User: How does this starting nanobody sit on its target, the bacterial regulatory protein ArsR?

Target: MTRESDGPAVAQLELGAVLSALADPHRRRIVTELVIAPEDVERSCSSFQAPVSKSTMTHHFKVLSDSGLIRTTDYGNRKGVTLRRTDLNTRFPGLLDLLASEATP

Starting binder: EVQLLESGGGLVQPGGSLRLSCAASGFTFSDYFMSWVRQAPGKGPEWVSGIYDPLGVTYYARSVEGRFTISRDNSKNTLYLQMNSLRAEDTAVYYCAKGSTRFRVSGGLGFDHRGQGTLVTVSS

The two are predicted to dock like this:
């Protein structure tokens, strides 16, 4: 049985929580990679590379999910991550564009 | 002027491997999102894989993850796709595609150029 995370509804997204979630450079990198992807494909949690422990990465995904930046789906043997792009563009126009600008060389 | 020239396609048996190449010119290759897109007979285009060198990140469609590897050699302005464990459903014309800007605006995939394509046929 698959499980999606119980993140906030669009109307319940809070800018402060979103910005707090993005303050950490590892969390910001995770979201930035999702923002610049050619389409909103689901990525395995294990596909994100960072010099931190697996438990720290699990914590990062929970913080991102609780803030409403991502949705996680638990398939039992793996977890998938998707960006809540439409919700975030609706609630905070321009936020994701700002994140994408940090990917510019 | 942007030019993208794909090569390396051919006929291969299921389970086999091929390496596609894309020679790029007319833009600062290392600054742009580059992708492989494929189109099977009678179907619309399907994005396969992408690479964005400034972040050092690669992306894969679910259907090819674990079997295909995208890479680039910026000194040769060449994009690669290593395709392993090929299946009949991978049969398609494969295109190298250049992103429309140096970084992606939120909410969209934009390719402004692609090559002529190279045919990959996976058949017994």
């Amino acid at each position: 049985m698959t499980r999606e995370s119980d993140g906030p509804a669009v109307a319940q997204l809070e800018l402060g929580a979103v910005l707090s979630a993005l303050a950490d450079p590892h969390r910001r990198r995770i979201v930035t990679e999702l923002v610049i992807a050619p389409e909103d494909v689901e990525r395995s949690c294990s596909s994100f590379q960072a010099p931190v422990s697996k438990s720290t990465m699990t914590h990062h995904f929970k913080v991102l999910s609780d803030s409403g930046l991502i949705r996680t789906t638990d398939y039992g043997n793996r977890k998938g991550v998707t960006l809540r792009r439409t919700d975030l563009n609706t609630r905070f126009p321009g936020l994701l564009d700002l994140l994408a600008s940090e990917a510019t060389p | 002027e942007v030019q993208l020239l794909e090569s390396g396609g051919g006929l291969v048996q299921p389970g086999g491997s091929l390496r596609l190449s894309c020679a790029a010119s007319g833009f600062t290759f290392s600054d742009y999102f580059m992708s492989w897109v494929r189109q099977a007979p009678g179907k619309g285009p399907e994005w396969v894989s992408g690479i964005y060198d400034p972040l050092g990140v690669t992306y894969y469609a679910r259907s090819v993850e674990g079997r295909f590897t995208i890479s680039r050699d910026n000194s040769k302005n060449t994009l690669y796709l290593q395709m392993n464990s090929l299946r009949a459903e991978d049969t398609a014309v494969y295109y190298c595609a250049k992103g429309s800007t140096r970084f992606r605006v939120s909410g969209g995939l934009g390719f402004d150029h692609r090559g002529q394509g190279t045919l990959v046929t996976v058949s017994s």

Expert: Numbering sequentially along each chain, binder CDR2 residues Y52, L55, V57 and Y59 cover a patch around target E33, I36 and A103. Binder F33, W47 and F111 surround target P38, while binder D31 and P54 meet target P105. All structures and outcomes here are computed predictions, not laboratory measurements.

User: In the first round, would the binder bind better or worse after V57→H?

Expert: Far worse, by prediction. V57 rests against target E33, and with histidine no reliable pose emerges. The larger ring may not fit beside that helix.

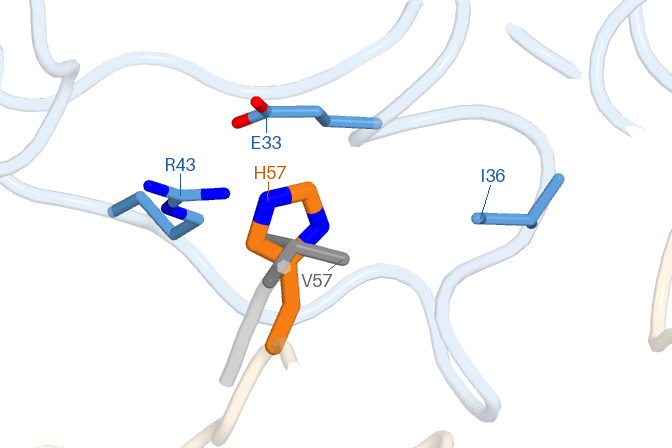
V57→H near target E33, I36 and R43, with the old side chain gray, the new one orange and target residues blue. In every panel, a dashed line is a polar contact in that particular model; the discussion ignores those that don't recur across predictions.

User: What happens to affinity with F103→G in CDR3?

Expert: Predicted affinity rises, making this the best design so far. F103 lay against target A100, whereas glycine only grazes target I36. However, binder F33 gains contact with target A37, and binder L55 with target E33. Removing the ring may let the other loops settle closer.

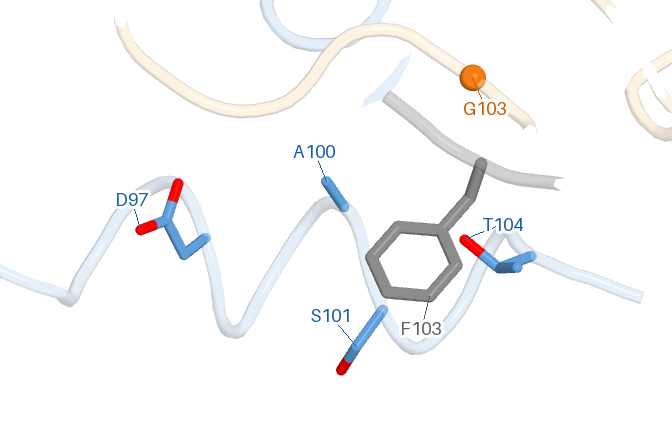
F103→G near target D97, A100, S101 and T104.

User: Are F33→Y, R104→I and G107→Y together beneficial, detrimental or neutral?

Expert: Strongly detrimental in the prediction, with no credible pose. F33, in CDR1, covered target I36, A37 and P38, while the two CDR3 residues hardly reached the target. A hydroxyl could be costly on that nonpolar patch, but no edit is isolated.

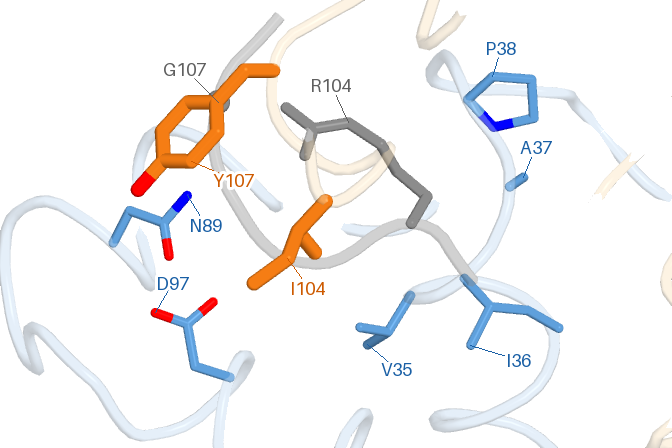
R104→I and G107→Y laid onto the earlier pose, near target V35 to P38, N89 and D97.

User: Is a variant with G99→A, S100→K and S106→G worth synthesizing for tighter binding?

Expert: Probably not; predicted binding looks unchanged, so it is set aside. CDR3 positions 99 and 100 make no lasting contact before or after. Glycine loses the hydrogen bonds from S106 to target D97, but binder R104 gains a salt bridge there, perhaps compensating.

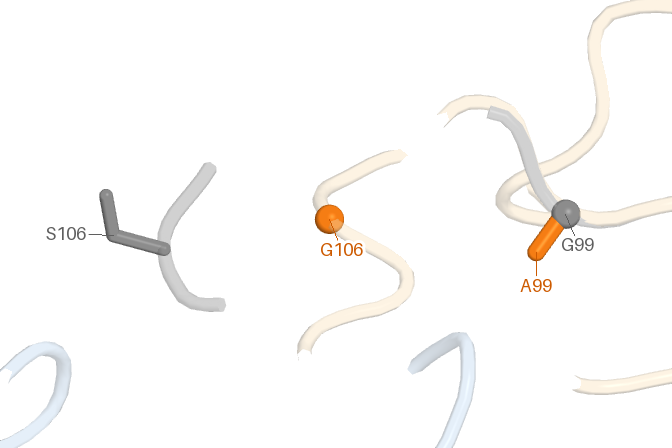
S106→G and G99→A, with the old binder laid onto the new pose.

User: Evaluate just S100→K and S106→G.

Expert: Modelled affinity decreases. Target D97 again trades binder S106 for R104, and K100 finds no partner. Only G99→A separates this round from the previous one, so alanine seems helpful in this setting, possibly by restraining the loop.

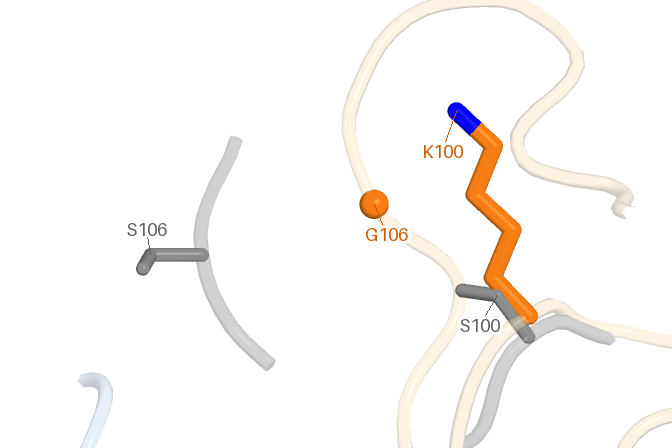
S106→G and S100→K, with the old binder laid onto the new pose.

User: How would you categorise D53→S in CDR2?

Expert: As affinity-neutral in the prediction, and it is not kept. Neither residue holds on to the target. Binder R104 gains a hydrogen bond to the backbone of target P38 but nears the like-charged target R85, and binder F33 and L55 each lose some packing. These changes may cancel.

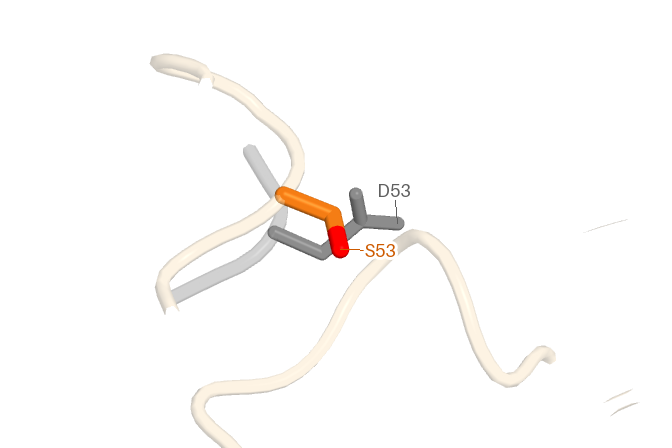
The binder's D53→S edit in close-up.

User: With G103 in place, is binding better or worse after V57→H?

Expert: Again it is predicted to be far worse. Valine's contact with target E33 gives way to an uncertain pose, suggesting a local misfit that the CDR3 edit cannot relieve.

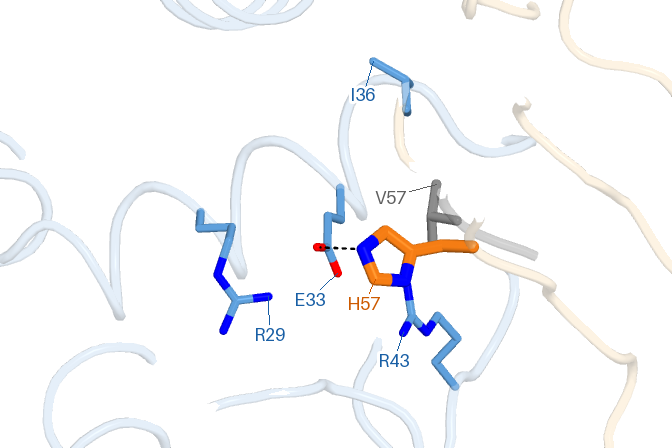
V57→H near target R29, E33, I36 and R43.

User: What happens to affinity with F33→Y and G110→D?

Expert: Expected affinity falls sharply, and the binder cannot be placed reliably. F33 covered target I36 to P38, and binder G110 skimmed that proline. Both edits bring polar groups toward a nonpolar surface, where shedding water may go unrewarded.

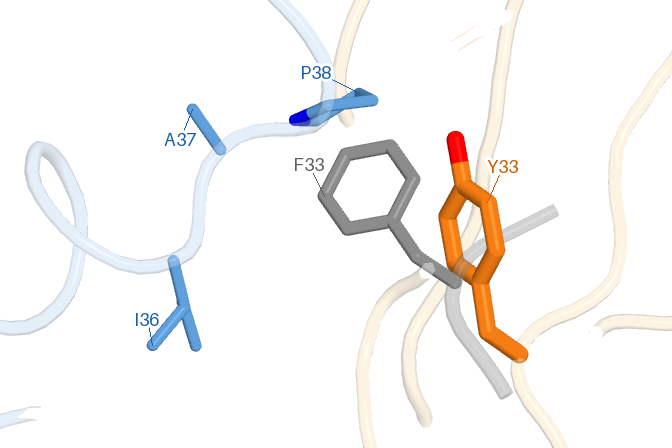
F33→Y beside target I36, A37 and P38.

User: Which label fits D31→L with F111→W?

Expert: Neutral, as computed, so neither is kept. Leucine in CDR1 preserves the contact with target P105, suggesting the charge is dispensable. Tryptophan in CDR3 gives up phenylalanine's packing against target P38 and just brushes target E39.

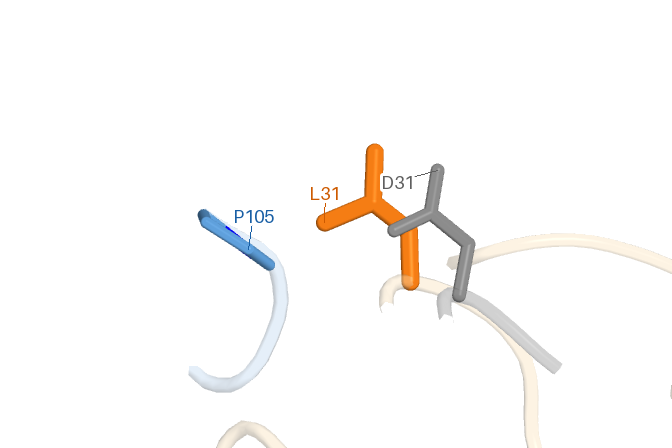
D31→L beside target P105.

User: Is L55→W with V57→N worth making?

Expert: No, it is predicted to bind far worse, with no dependable pose. L55 nestled among target R29, E33, I36 and A103, its backbone hydrogen-bonded to that arginine, while V57 met target E33. Tryptophan may be too bulky, or asparagine too polar.

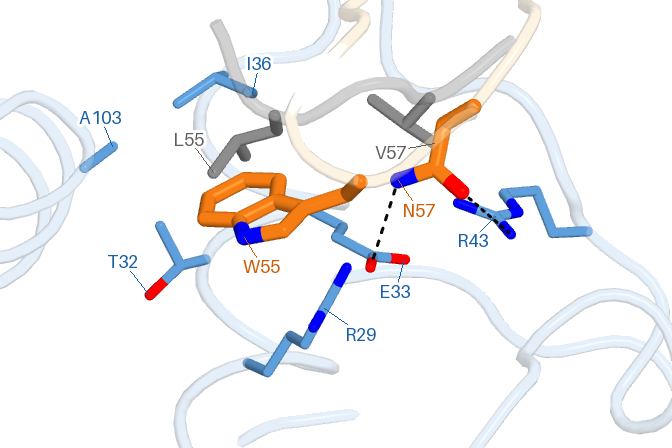
L55→W and V57→N near target R29, E33, I36 and A103.

User: Evaluate F33→I with S106→K.

Expert: Predicted affinity decreases. Isoleucine keeps target P38 but misses I36 and A37, which the ring reached. Lysine forfeits serine's hydrogen bonds to target D97 and forms no salt bridge. Either loss could matter.

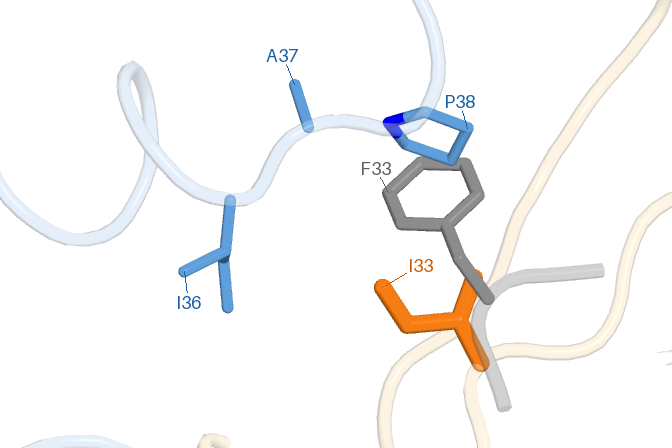
F33→I beside target I36, A37 and P38.

User: Which category suits D31→I with R104→I?

Expert: Affinity-reducing, by prediction. I31 still meets target P105, and I104 packs against target I36 and A100, which arginine only skimmed. Yet binder F33 loses target I36 and A37, and binder L55 loses target E33, so the new packing may come at their expense.

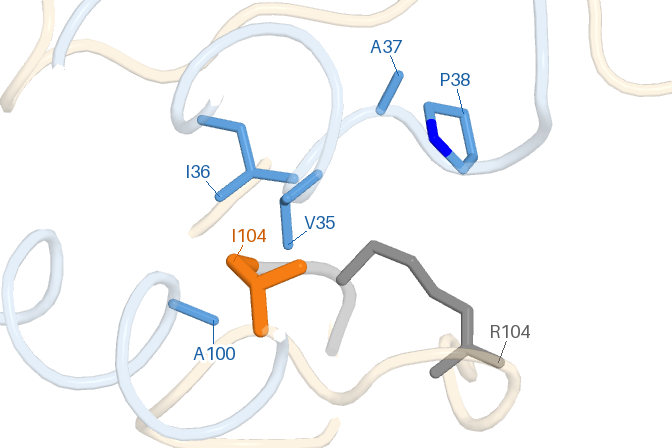
R104→I near target V35 to P38 and A100.

User: Would binding be better or worse after G99→A, S106→G and L109→G?

Expert: Better, the prediction says, and all three join G103 in the best design so far. Position 106 leaves target D97 to form backbone-to-backbone hydrogen bonds with target I36 and A37. Binder V105 also pairs with the backbone of target I36, and binder R104 forms a salt bridge with target D97. A99 has no steady contact, and G109 drops leucine's faint touch on target P38. The glycines may let CDR3 bend against the target, though S106→G brought no gain in earlier combinations.

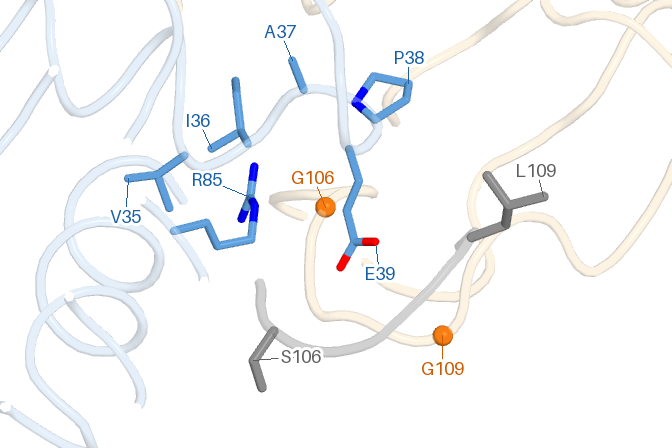
S106→G and L109→G near target V35 to E39 and R85, with the old binder laid onto the new pose.

User: What happens to affinity when S100→K and F111→Y are added?

Expert: Computed affinity rises, and both are carried forward. Position 100 still has no steady contact. Y111 lightly touches target P38, which F111 had left, and binder Y59 loses target I36. These contacts do not explain the gain.

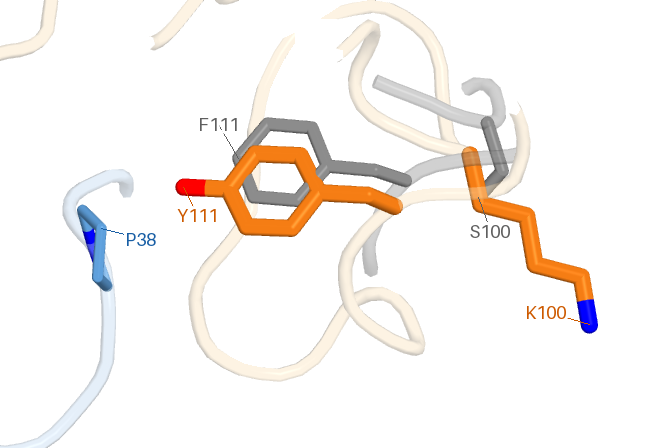
F111→Y and S100→K, shown with target P38.

User: Choose a label for D31→N, V57→T and G107→A.

Expert: Strongly detrimental, as modelled, with no trustworthy pose. D31 met target P105, V57 met target E33, and G107 grazed target E39 and R85. Threonine is about valine's size, so polarity might matter at 57, but either companion edit could be responsible.

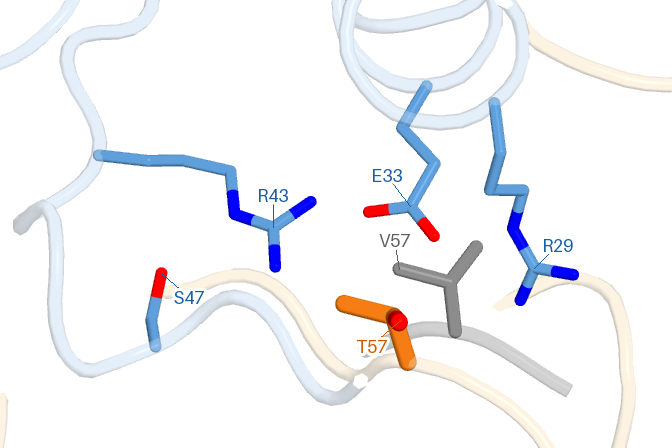
V57→T laid onto the earlier pose, near target R29, E33, R43 and S47.

User: Is the combination of F33→M, G103→T and V105→L worth synthesizing?

Expert: No, expect much weaker binding. The pose moves, M33 misses target A37, and L105 loses valine's backbone pairing with target I36. T103 packs against that isoleucine more than glycine did, but the salt bridge from binder R104 to target D97 breaks. Added bulk may displace CDR3.

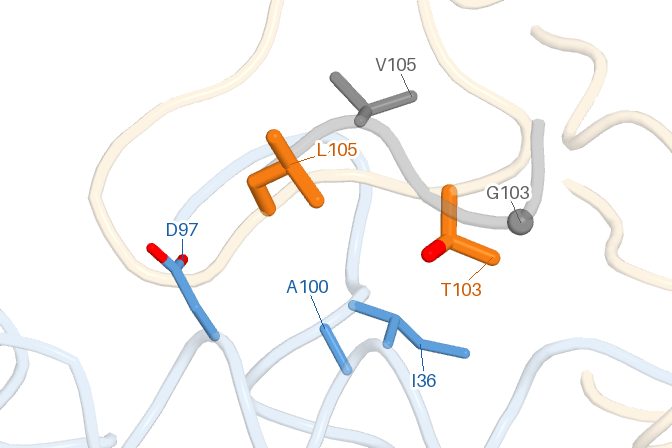
V105→L and G103→T near target I36, D97 and A100, with the old binder laid onto the new pose.

User: Evaluate D31→M with V105→L.

Expert: Predicted affinity decreases greatly. M31 has a weaker hold on target P105 than aspartate had, while L105 retains both the backbone pairing with target I36 and the packing against target P38. The contacts leave so large a drop unexplained.

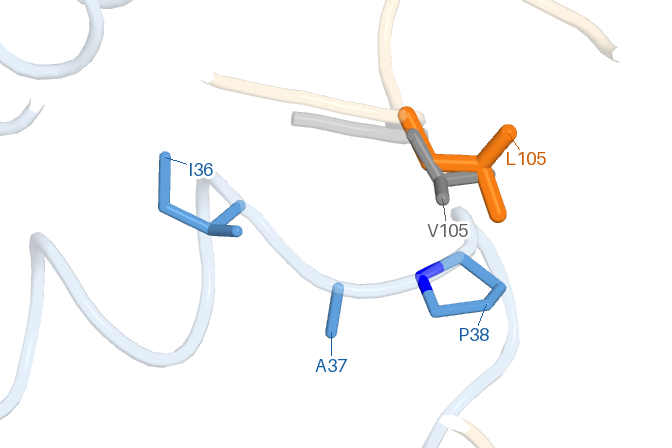
V105→L beside target I36, A37 and P38.

User: Categorise G103→R with G106→M.

Expert: Strongly affinity-reducing in the prediction, leaving no convincing pose. G103 sat lightly by target I36 and T104, and G106 bonded to the backbone of target I36 and A37. Long side chains may crowd the site or forbid bends that glycine allows.

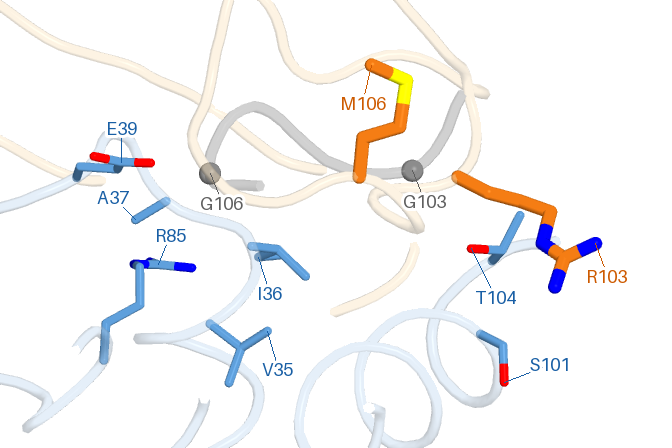
G106→M and G103→R laid onto the earlier pose, near target I36, A37, R85 and T104.

User: Would the binder do better or worse after F33→V?

Expert: Far worse, by prediction. Valine reaches target P38 but not I36 or A37, and binder D31 and R102 both lose target P105. Binder W47 and L55 gain some packing, apparently too little. This lone edit suggests that the ring's reach seats the wider interface.

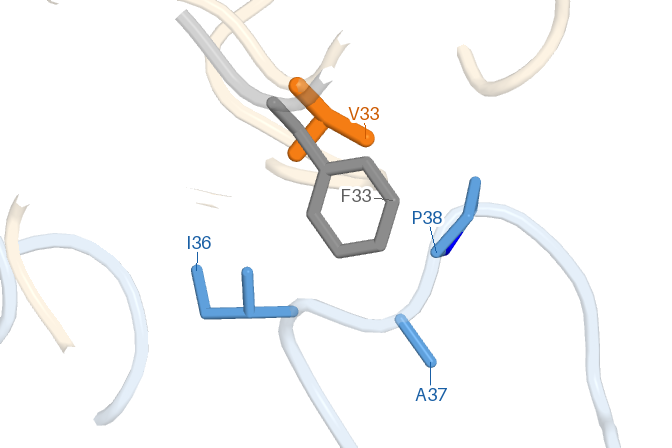
F33→V beside target I36, A37 and P38.

User: Which design is best overall?

Expert: The one carrying G99→A, S100→K, F103→G, S106→G, L109→G and F111→Y. It is predicted to bind far better than the start, with a confidently modelled interface.

Final binder: EVQLLESGGGLVQPGGSLRLSCAASGFTFSDYFMSWVRQAPGKGPEWVSGIYDPLGVTYYARSVEGRFTISRDNSKNTLYLQMNSLRAEDTAVYYCAKAKTRGRVGGGGGYDHRGQGTLVTVSS

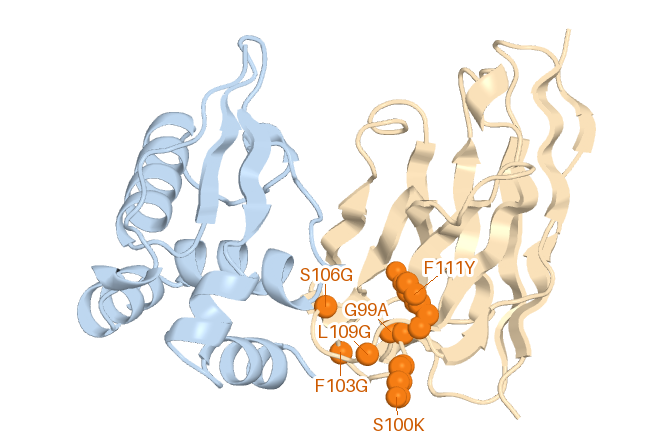
The final complex, with the target pale blue, the binder pale orange and side chains that differ from the start as orange spheres.

User: What does this target want from a binder?

Expert: The predictions favor nonpolar cover for target I36, A37 and P38, supplied by phenylalanine at binder position 33 with framework W47 alongside. In CDR2, they favor keeping compact V57 against target E33, with binder Y52, L55 and Y59 providing packing and hydrogen bonds around it. Binder D31, P54 and R102 hold target P105.

In CDR3, they favor glycine at 103 and the combination of A99, G106 and G109. In that setting, binder V105 and G106 pair with the target's backbone, and positively charged binder R104 reaches target D97. Binder K100 and Y111 help as a pair, for unclear reasons.

They argue most directly against histidine at binder position 57 and valine at 33. Other replacements at those positions, leucine at 105 and larger residues at 103, 106 or 107 also look risky, though that evidence comes mostly from combined edits.